Side-chain replacements in a minibinder against UPF0147 protein Aboo_0645

The starting design is a 79-residue minibinder that lays two helices against a largely helical face of its target, the archaeal UPF0147 protein Aboo_0645. All structures and binding outcomes here are computed predictions, with no measurements behind them.

Target sequence: MSDKDKLYQEIVSMMEELSEDTSLPRNIRKGISNAKDILTKKEQALDVRIASAIFALDEIANDPNIPVHGRTMVYMIMGKLETLSKELSS

Starting design: SRAIREPGGRFVRIARILRGAVEKGGRTDPRARRILVRFATGLARRYRPWVREARPSGAIKRRVERAFRKLARAIAASQ

Predicted complex (target, then binder):
């Protein structure tokens, strides 16, 4: 399994776990699940899906009701998506 | 973390990612282009409230606005 494939699967796993974290408000969990769907459903090329997922996650991170630990995790997921985007260009 | 303390960097990074996707995917797929343009518009709409609330320095504002202009140029070139 390539390093890109490992990073992709790690990102999906993190999104899945965060979308099931009951310490987060329901609307935040739904938003993360939607961002995961954007990334994983092959309706567009991967680079478009990564950009779309990052945008969706940024909206979630800006939700005033998100607890600090949730925002931290969302930023971490976004950072990993940025890394994946850069690796697709190489 | 610097990324948490400087959310202007996040605007720049997202704008760069959208620009790359527009330049690569948006030129050849009109549906992908429309999706990316909608997200670029949404990103720009979030900027004004952020400026009012966070009151970023002029240097940070210039960096973000330069990134937004590059994104807008890429969008225009993708038509």
């Amino acid at each position: 399994m390539s390093d890109k494939d490992k990073l992709y699967q790690e990102i999906v796993s993190m999104m899945e776990e965060l979308s099931e974290d009951t310490s987060l408000p329901r609307n935040i969990r739904k938003g993360i699940s939607n961002a995961k769907d954007i990334l994983t459903k092959k309706e567009q090329a991967l680079d478009v899906r990564i950009a779309s997922a990052i945008f969706a996650l940024d909206e979630i991170a800006n939700d005033p009701n998100i607890p600090v630990h949730g925002r931290t995790m969302v930023y971490m997921i976004m950072g990993k998506l940025e890394t994946l985007s850069k690796e697709l260009s190489s | 973390s610097r990324a948490i303390r400087e959310p202007g960097g996040r605007f720049v990074r997202i704008a760069r990612i959208l620009r790359g996707a527009v330049e690569k995917g948006g030129r050849t797929d009109p549906r992908a282009r429309r999706i990316l343009v909608r997200f670029a518009t949404g990103l720009a709409r979030r900027y004004r409230p952020w400026v009012r609330e966070a009151r970023p320095s002029g240097a940070i504002k210039r960096r973000v606005e330069r990134a937004f202009r590059k994104l807008a140029r890429a969008i225009a070139a993708s038509q």

On the binder's first helix, Arg10 and Arg13 form salt bridges with the target's Asp58 and Glu82, while Ile14 and Ile17 rest against target Ile54. On the second, Leu36 meets target Val48, and Phe39 and Arg46 meet target Phe55. Each mutant is made from, and compared with, the best design so far, called the working design.

Pro7, in the binder's first helix, has no lasting contact with the target. True or false: relative to the starting design, P7R would favor binding?

Prediction: True, by a wide margin. Arg7 forms a salt bridge with target Asp58, and this added charge pairing probably explains the gain. P7R enters the working design.

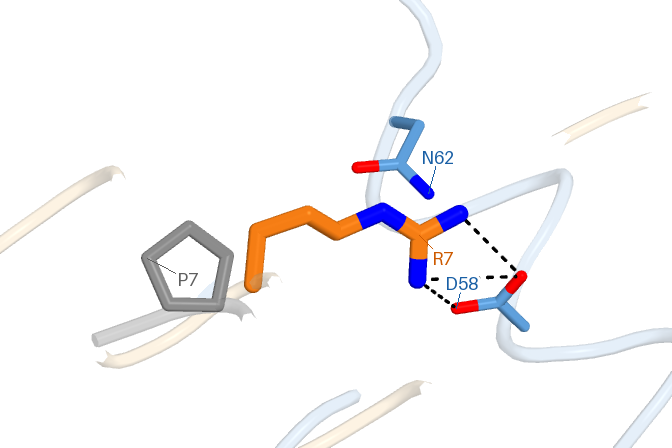
P7R near target Asp58 and Asn62, with the old side chain gray, the new one orange and target residues blue. The close-ups each come from a single predicted structure, whose polar contacts are dashed; a bond that most other predictions lack is treated as absent in the text.

R7L exchanges the binder arginine paired with target Asp58 for a nonpolar side chain. Would it compromise the binder's hold?

Prediction: Yes, likely severely. Leu7 only grazes target Tyr75 and cannot pair with a carboxylate, so the missing salt bridge is the likely cause.

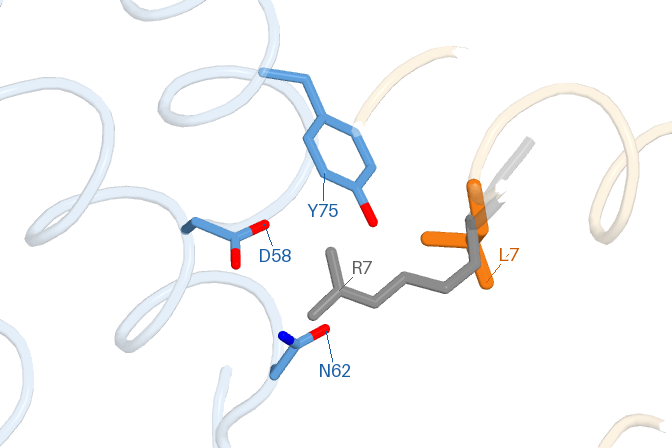
R7L beside target Asp58, Asn62 and Tyr75.

Binder Ile14, in the first helix, lies against target Ile54 and Asp58. Rank I14R against the working design: which binds more strongly?

Prediction: The working design, by far. Arg14 reaches target Phe55 and pairs with Asp58, but leaves Ile54. Binder Arg10 also loses its hydrogen bond to target Tyr75, and binder Arg46 its hold on Phe55. Another salt bridge seems poor compensation for lost nonpolar packing and disturbed neighbors.

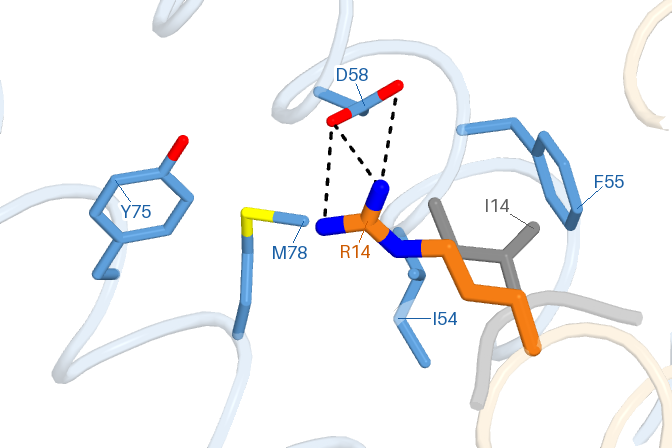
I14R among target Ile54, Phe55, Asp58, Tyr75 and Met78.

In the binder's first helix, Arg7 pairs with target Asp58 and Leu18 just brushes target Ala51. Suppose R7E and L18F were introduced together. What would happen to binding?

Prediction: It would probably weaken sharply. Phe18 settles against target Ala51 and Phe55, while Glu7 finds no steady partner. The lost charge pair may outweigh the added packing, though this mutant cannot separate the replacements.

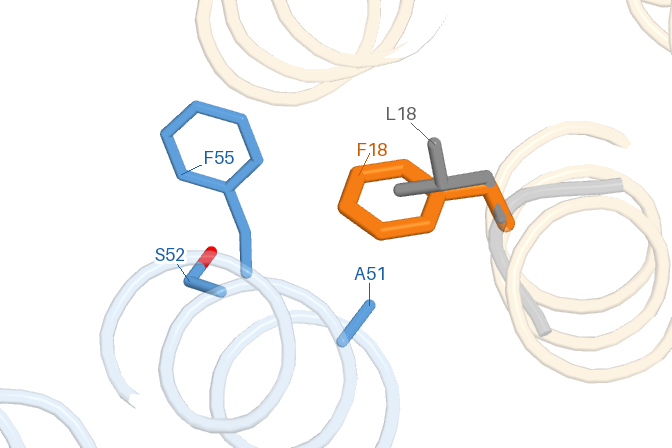
L18F with target Ala51, Ser52 and Phe55.

Could you advise whether R7E alone, reversing the charge that faces target Asp58, weakens or strengthens the binder's grip?

Prediction: It weakens it greatly. Glu7 again has no steady contact and is plausibly repelled by Asp58. R7E is thus enough for a large loss, leaving the effect of L18F alone unknown.

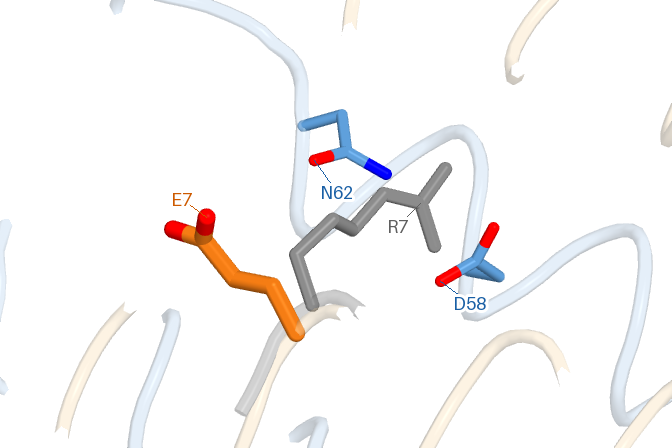
R7E near target Asp58 and Asn62.

Binder Ile35, in the second helix, leans on Gln44 in a target loop. True or false: relative to the working design, I35S would favor binding?

Prediction: False; binding would be about the same. Ser35 hardly reaches Gln44, while binder Arg31 gains a salt bridge with target Glu43. Either the old contact matters little or the new one offsets its loss. Ile35 stays.

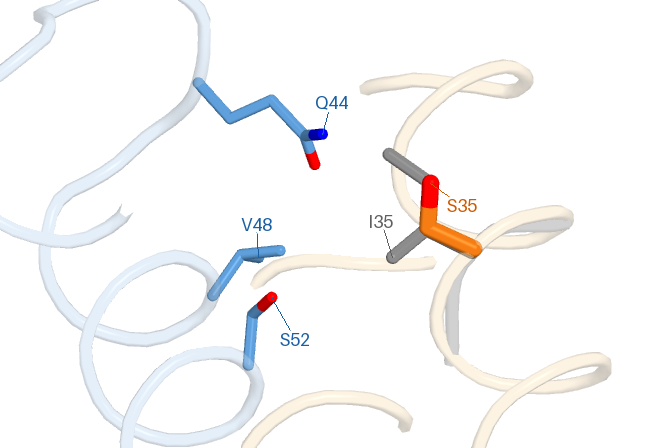
I35S with target Gln44, Val48 and Ser52.

Binder Arg46, in the second helix, pairs with target Asp58, lies along Phe55 and Glu59, and hydrogen-bonds to the Phe55 backbone. Would R46N compromise the hold?

Prediction: Yes, it likely would. Asn46 offers only a hydrogen bond to target Glu59. A short, neutral side chain apparently cannot replace arginine's reach and charge.

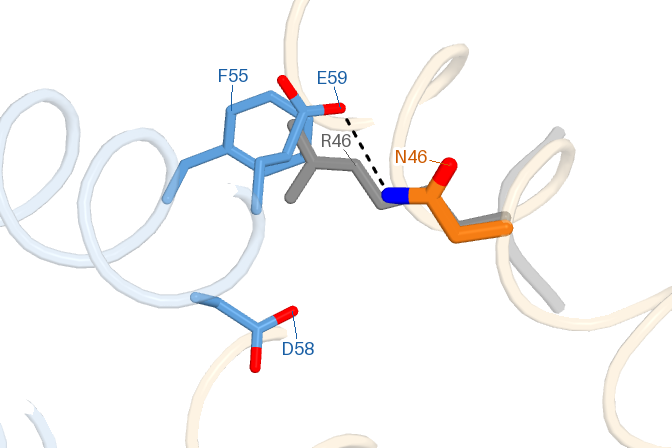
R46N facing target Phe55, Asp58 and Glu59.

Asp29, in a binder loop, makes glancing contact with target Gln44. Rank D29F against the working design: which binds more strongly?

Prediction: The working design appears much stronger. Phe29 has no stable contact with the target, and the contacts do not explain so large a loss. Aspartate often stabilizes turns and helix starts, so it may support the binder's own shape.

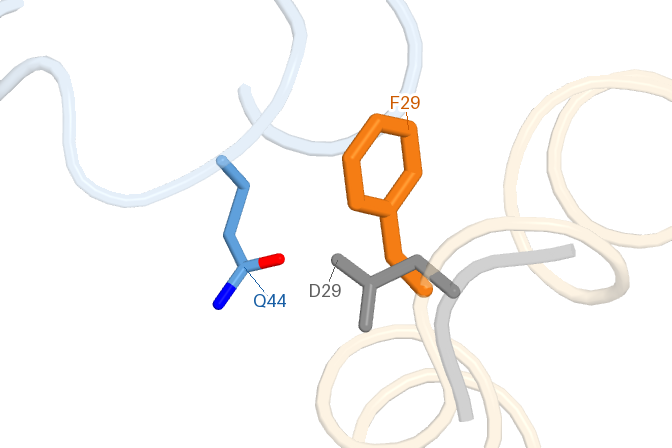
D29F near target Gln44.

Suppose R46Y put an aromatic ring in place of the binder arginine that engages target Phe55, Asp58 and Glu59. What would happen to binding?

Prediction: It would probably fall steeply. Tyr46 still lies against Phe55 and Glu59, and hydrogen-bonds to the latter. Like asparagine, it lacks the Asp58 salt bridge and the backbone hydrogen bond, suggesting that bulk is not enough here.

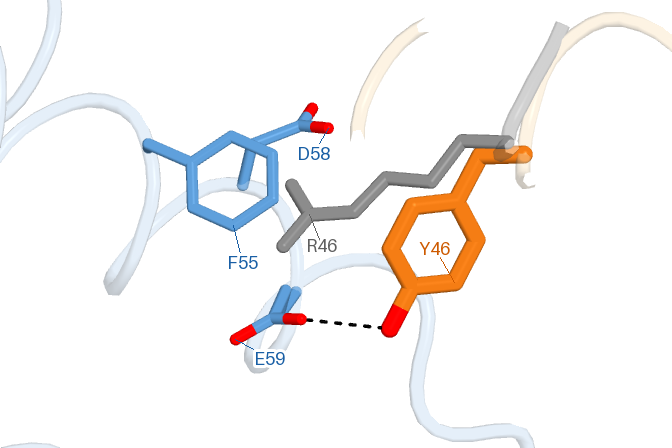
R46Y facing target Phe55, Asp58 and Glu59.

On the binder's first helix, Arg13 rests against target Glu82 in a salt bridge, and Lys24 skims target Asp47 and Leu88. Could you tell me whether R13H with K24I weakens or strengthens the grip?

Prediction: The pair weakens it greatly. The mutant cannot be placed reliably on the target, so its contacts are unknown. Removing positive charges near acidic residues is a plausible cause, but neither replacement can be singled out.

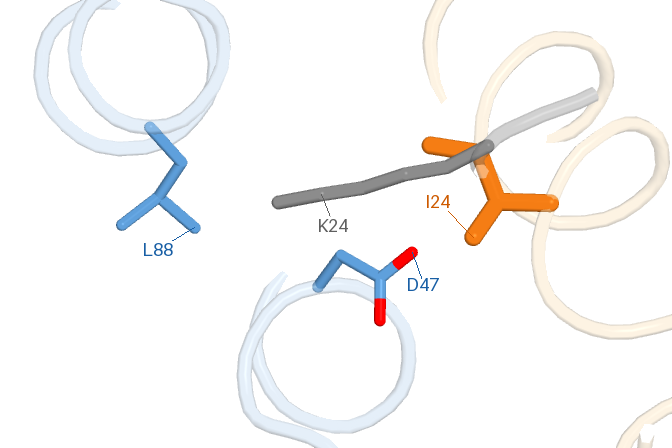
K24I with target Asp47 and Leu88.

Binder Arg10, in the first helix, lies against target Tyr75 and hydrogen-bonds to it. True or false: relative to the working design, R10V would favor binding?

Prediction: False; it would disfavor binding. Val10 still meets Tyr75, but its side chain cannot form the hydrogen bond, which probably accounts for some of the loss.

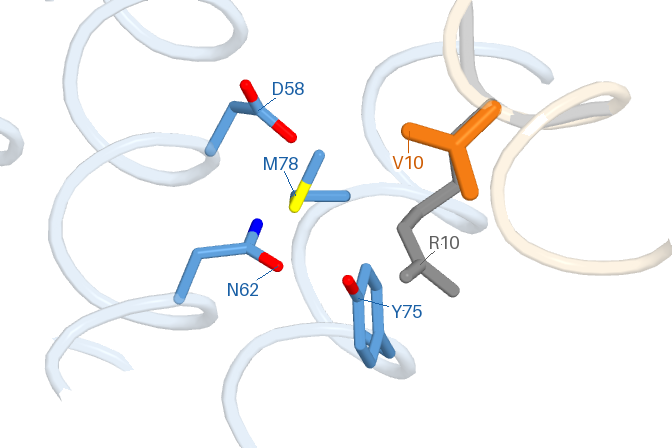
R10V among target Asp58, Asn62, Tyr75 and Met78.

Binder Lys24 only lightly contacts target Asp47 and Leu88. Would K24R compromise the hold?

Prediction: Unlikely; the hold probably stays the same. Arg24 lies against Asp47 and forms a salt bridge, perhaps gaining no more than the charges give up in contact with water. Lys24 stays.

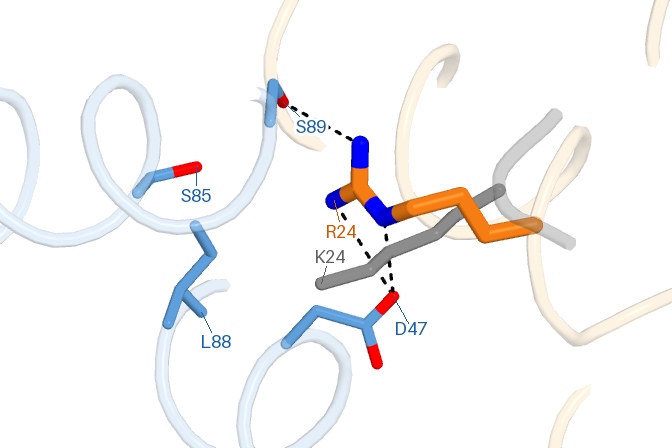
K24R with target Asp47, Ser85, Leu88 and Ser89.

Neither Gly25 in the binder's first helix nor Pro49 in its second keeps contact with the target. Rank G25Y plus P49A against the working design: which binds more strongly?

Prediction: The mutant appears stronger. Tyr25 covers target Ala45, Asp47 and Val48 and hydrogen-bonds to Asp47, which now also pairs with binder Lys24. Ala49 makes no steady contact, but replacing proline could stabilize its helix, so the credit cannot be assigned. Both replacements join the working design.

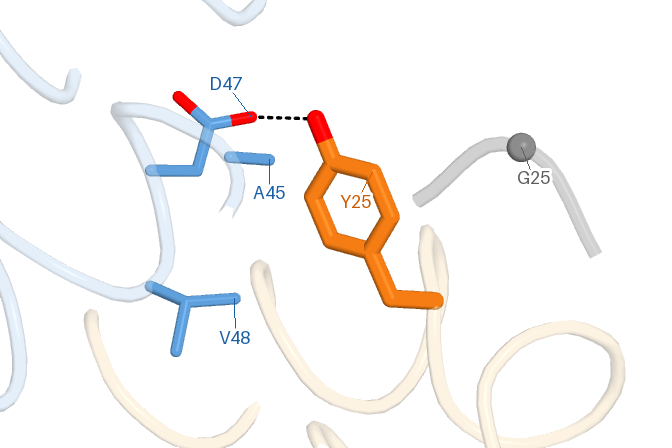
G25Y against target Ala45, Asp47 and Val48, with the old binder overlaid on the new pose.

Binder Arg7 still pairs with target Asp58 in this working design. Suppose R7Y were introduced. What would happen to binding?

Prediction: It would probably become much weaker. Tyr7 rests on target Asn62 and hydrogen-bonds to it, and binder Ile17 picks up target Ser85. As with leucine and glutamate, however, the Asp58 salt bridge is gone, the likely common cause.

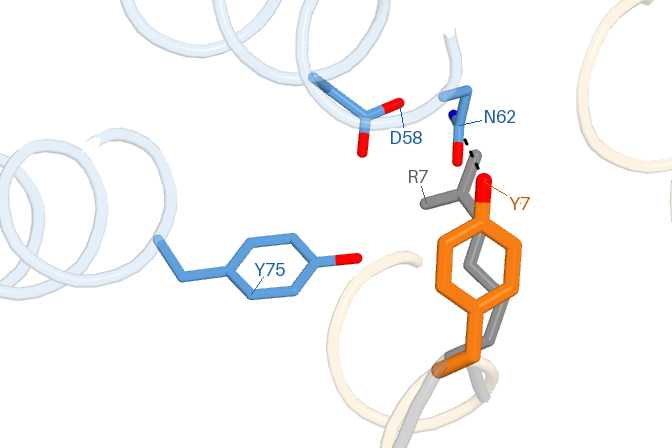
R7Y beside target Asp58, Asn62 and Tyr75.

Binder Arg13 pairs with target Glu82, and Leu36, in the binder's second helix, sits against target Val48. Could you advise whether R13K with L36I weakens or strengthens the grip?

Prediction: Together they weaken it greatly. Lys13 keeps both the packing and the salt bridge with Glu82, whereas Ile36 loses steady contact with Val48. That points toward isoleucine's different branching, although lysine may also be a poorer partner, and neither is tested alone.

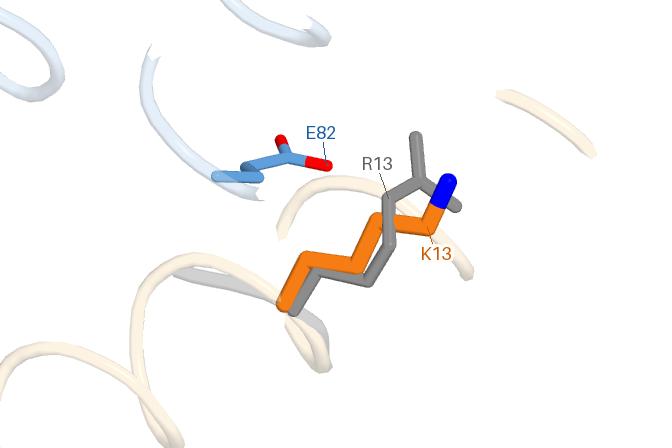
R13K next to target Glu82.

Binder Ala21, in the first helix, scarcely reaches target Asp47. True or false: relative to the working design, A21L would favor binding?

Prediction: True. Leu21 fits against Asp47, probably filling space that alanine leaves open. The gain comes even though binder Ile17 loses its packing with target Ala51 and Ile54, and binder Tyr25 with target Ala45. A21L is kept.

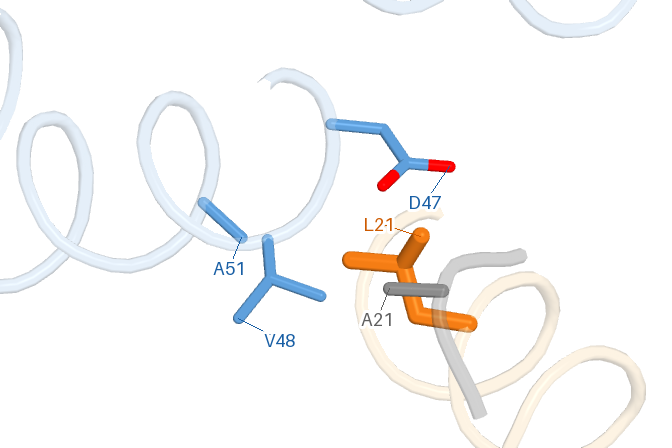
A21L with target Asp47, Val48 and Ala51.

The best design overall carries P7R, A21L, G25Y and P49A. It is predicted to bind far better than the start, and its interface is modelled with confidence.

Final design: SRAIRERGGRFVRIARILRGLVEKYGRTDPRARRILVRFATGLARRYRAWVREARPSGAIKRRVERAFRKLARAIAASQ

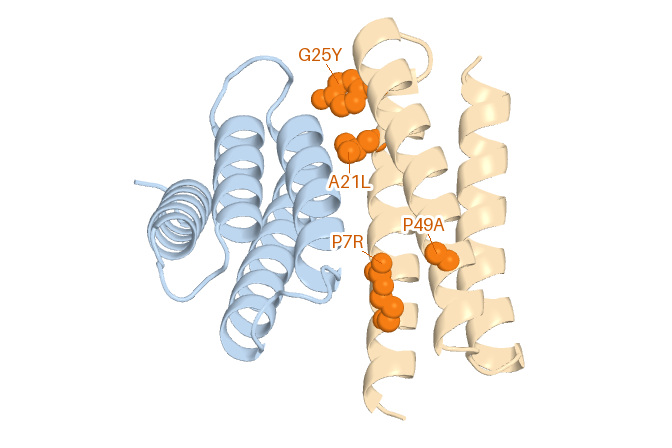
The whole final complex, with the target pale blue, the binder pale orange and side chains that differ from the start as orange spheres.

Against this target, the predictions favor long, positive side chains facing its acidic residues. Binder Arg7 and Arg46 pair with target Asp58, Arg46 also holds target Glu59 and the Phe55 backbone, and binder Arg13 pairs with target Glu82. Binder Arg10 adds a hydrogen bond to target Tyr75.

They also favor nonpolar packing alongside those charges: binder Ile14 on target Ile54, and binder Phe39 and Leu43 on target Phe55. Around target Asp47, they prefer leucine at binder position 21 and tyrosine at 25, the latter tested only together with Ala49. Binder position 35 tolerates serine, and 24 takes lysine or arginine.

The predictions argue against giving up arginine at binder positions 7, 10 or 46, putting it at 14, replacing the loop's Asp29 with phenylalanine, or making the paired replacements R13H with K24I and R13K with L36I. A new salt bridge or hydrogen bond does not ensure a predicted gain, especially when it displaces one of the central contacts.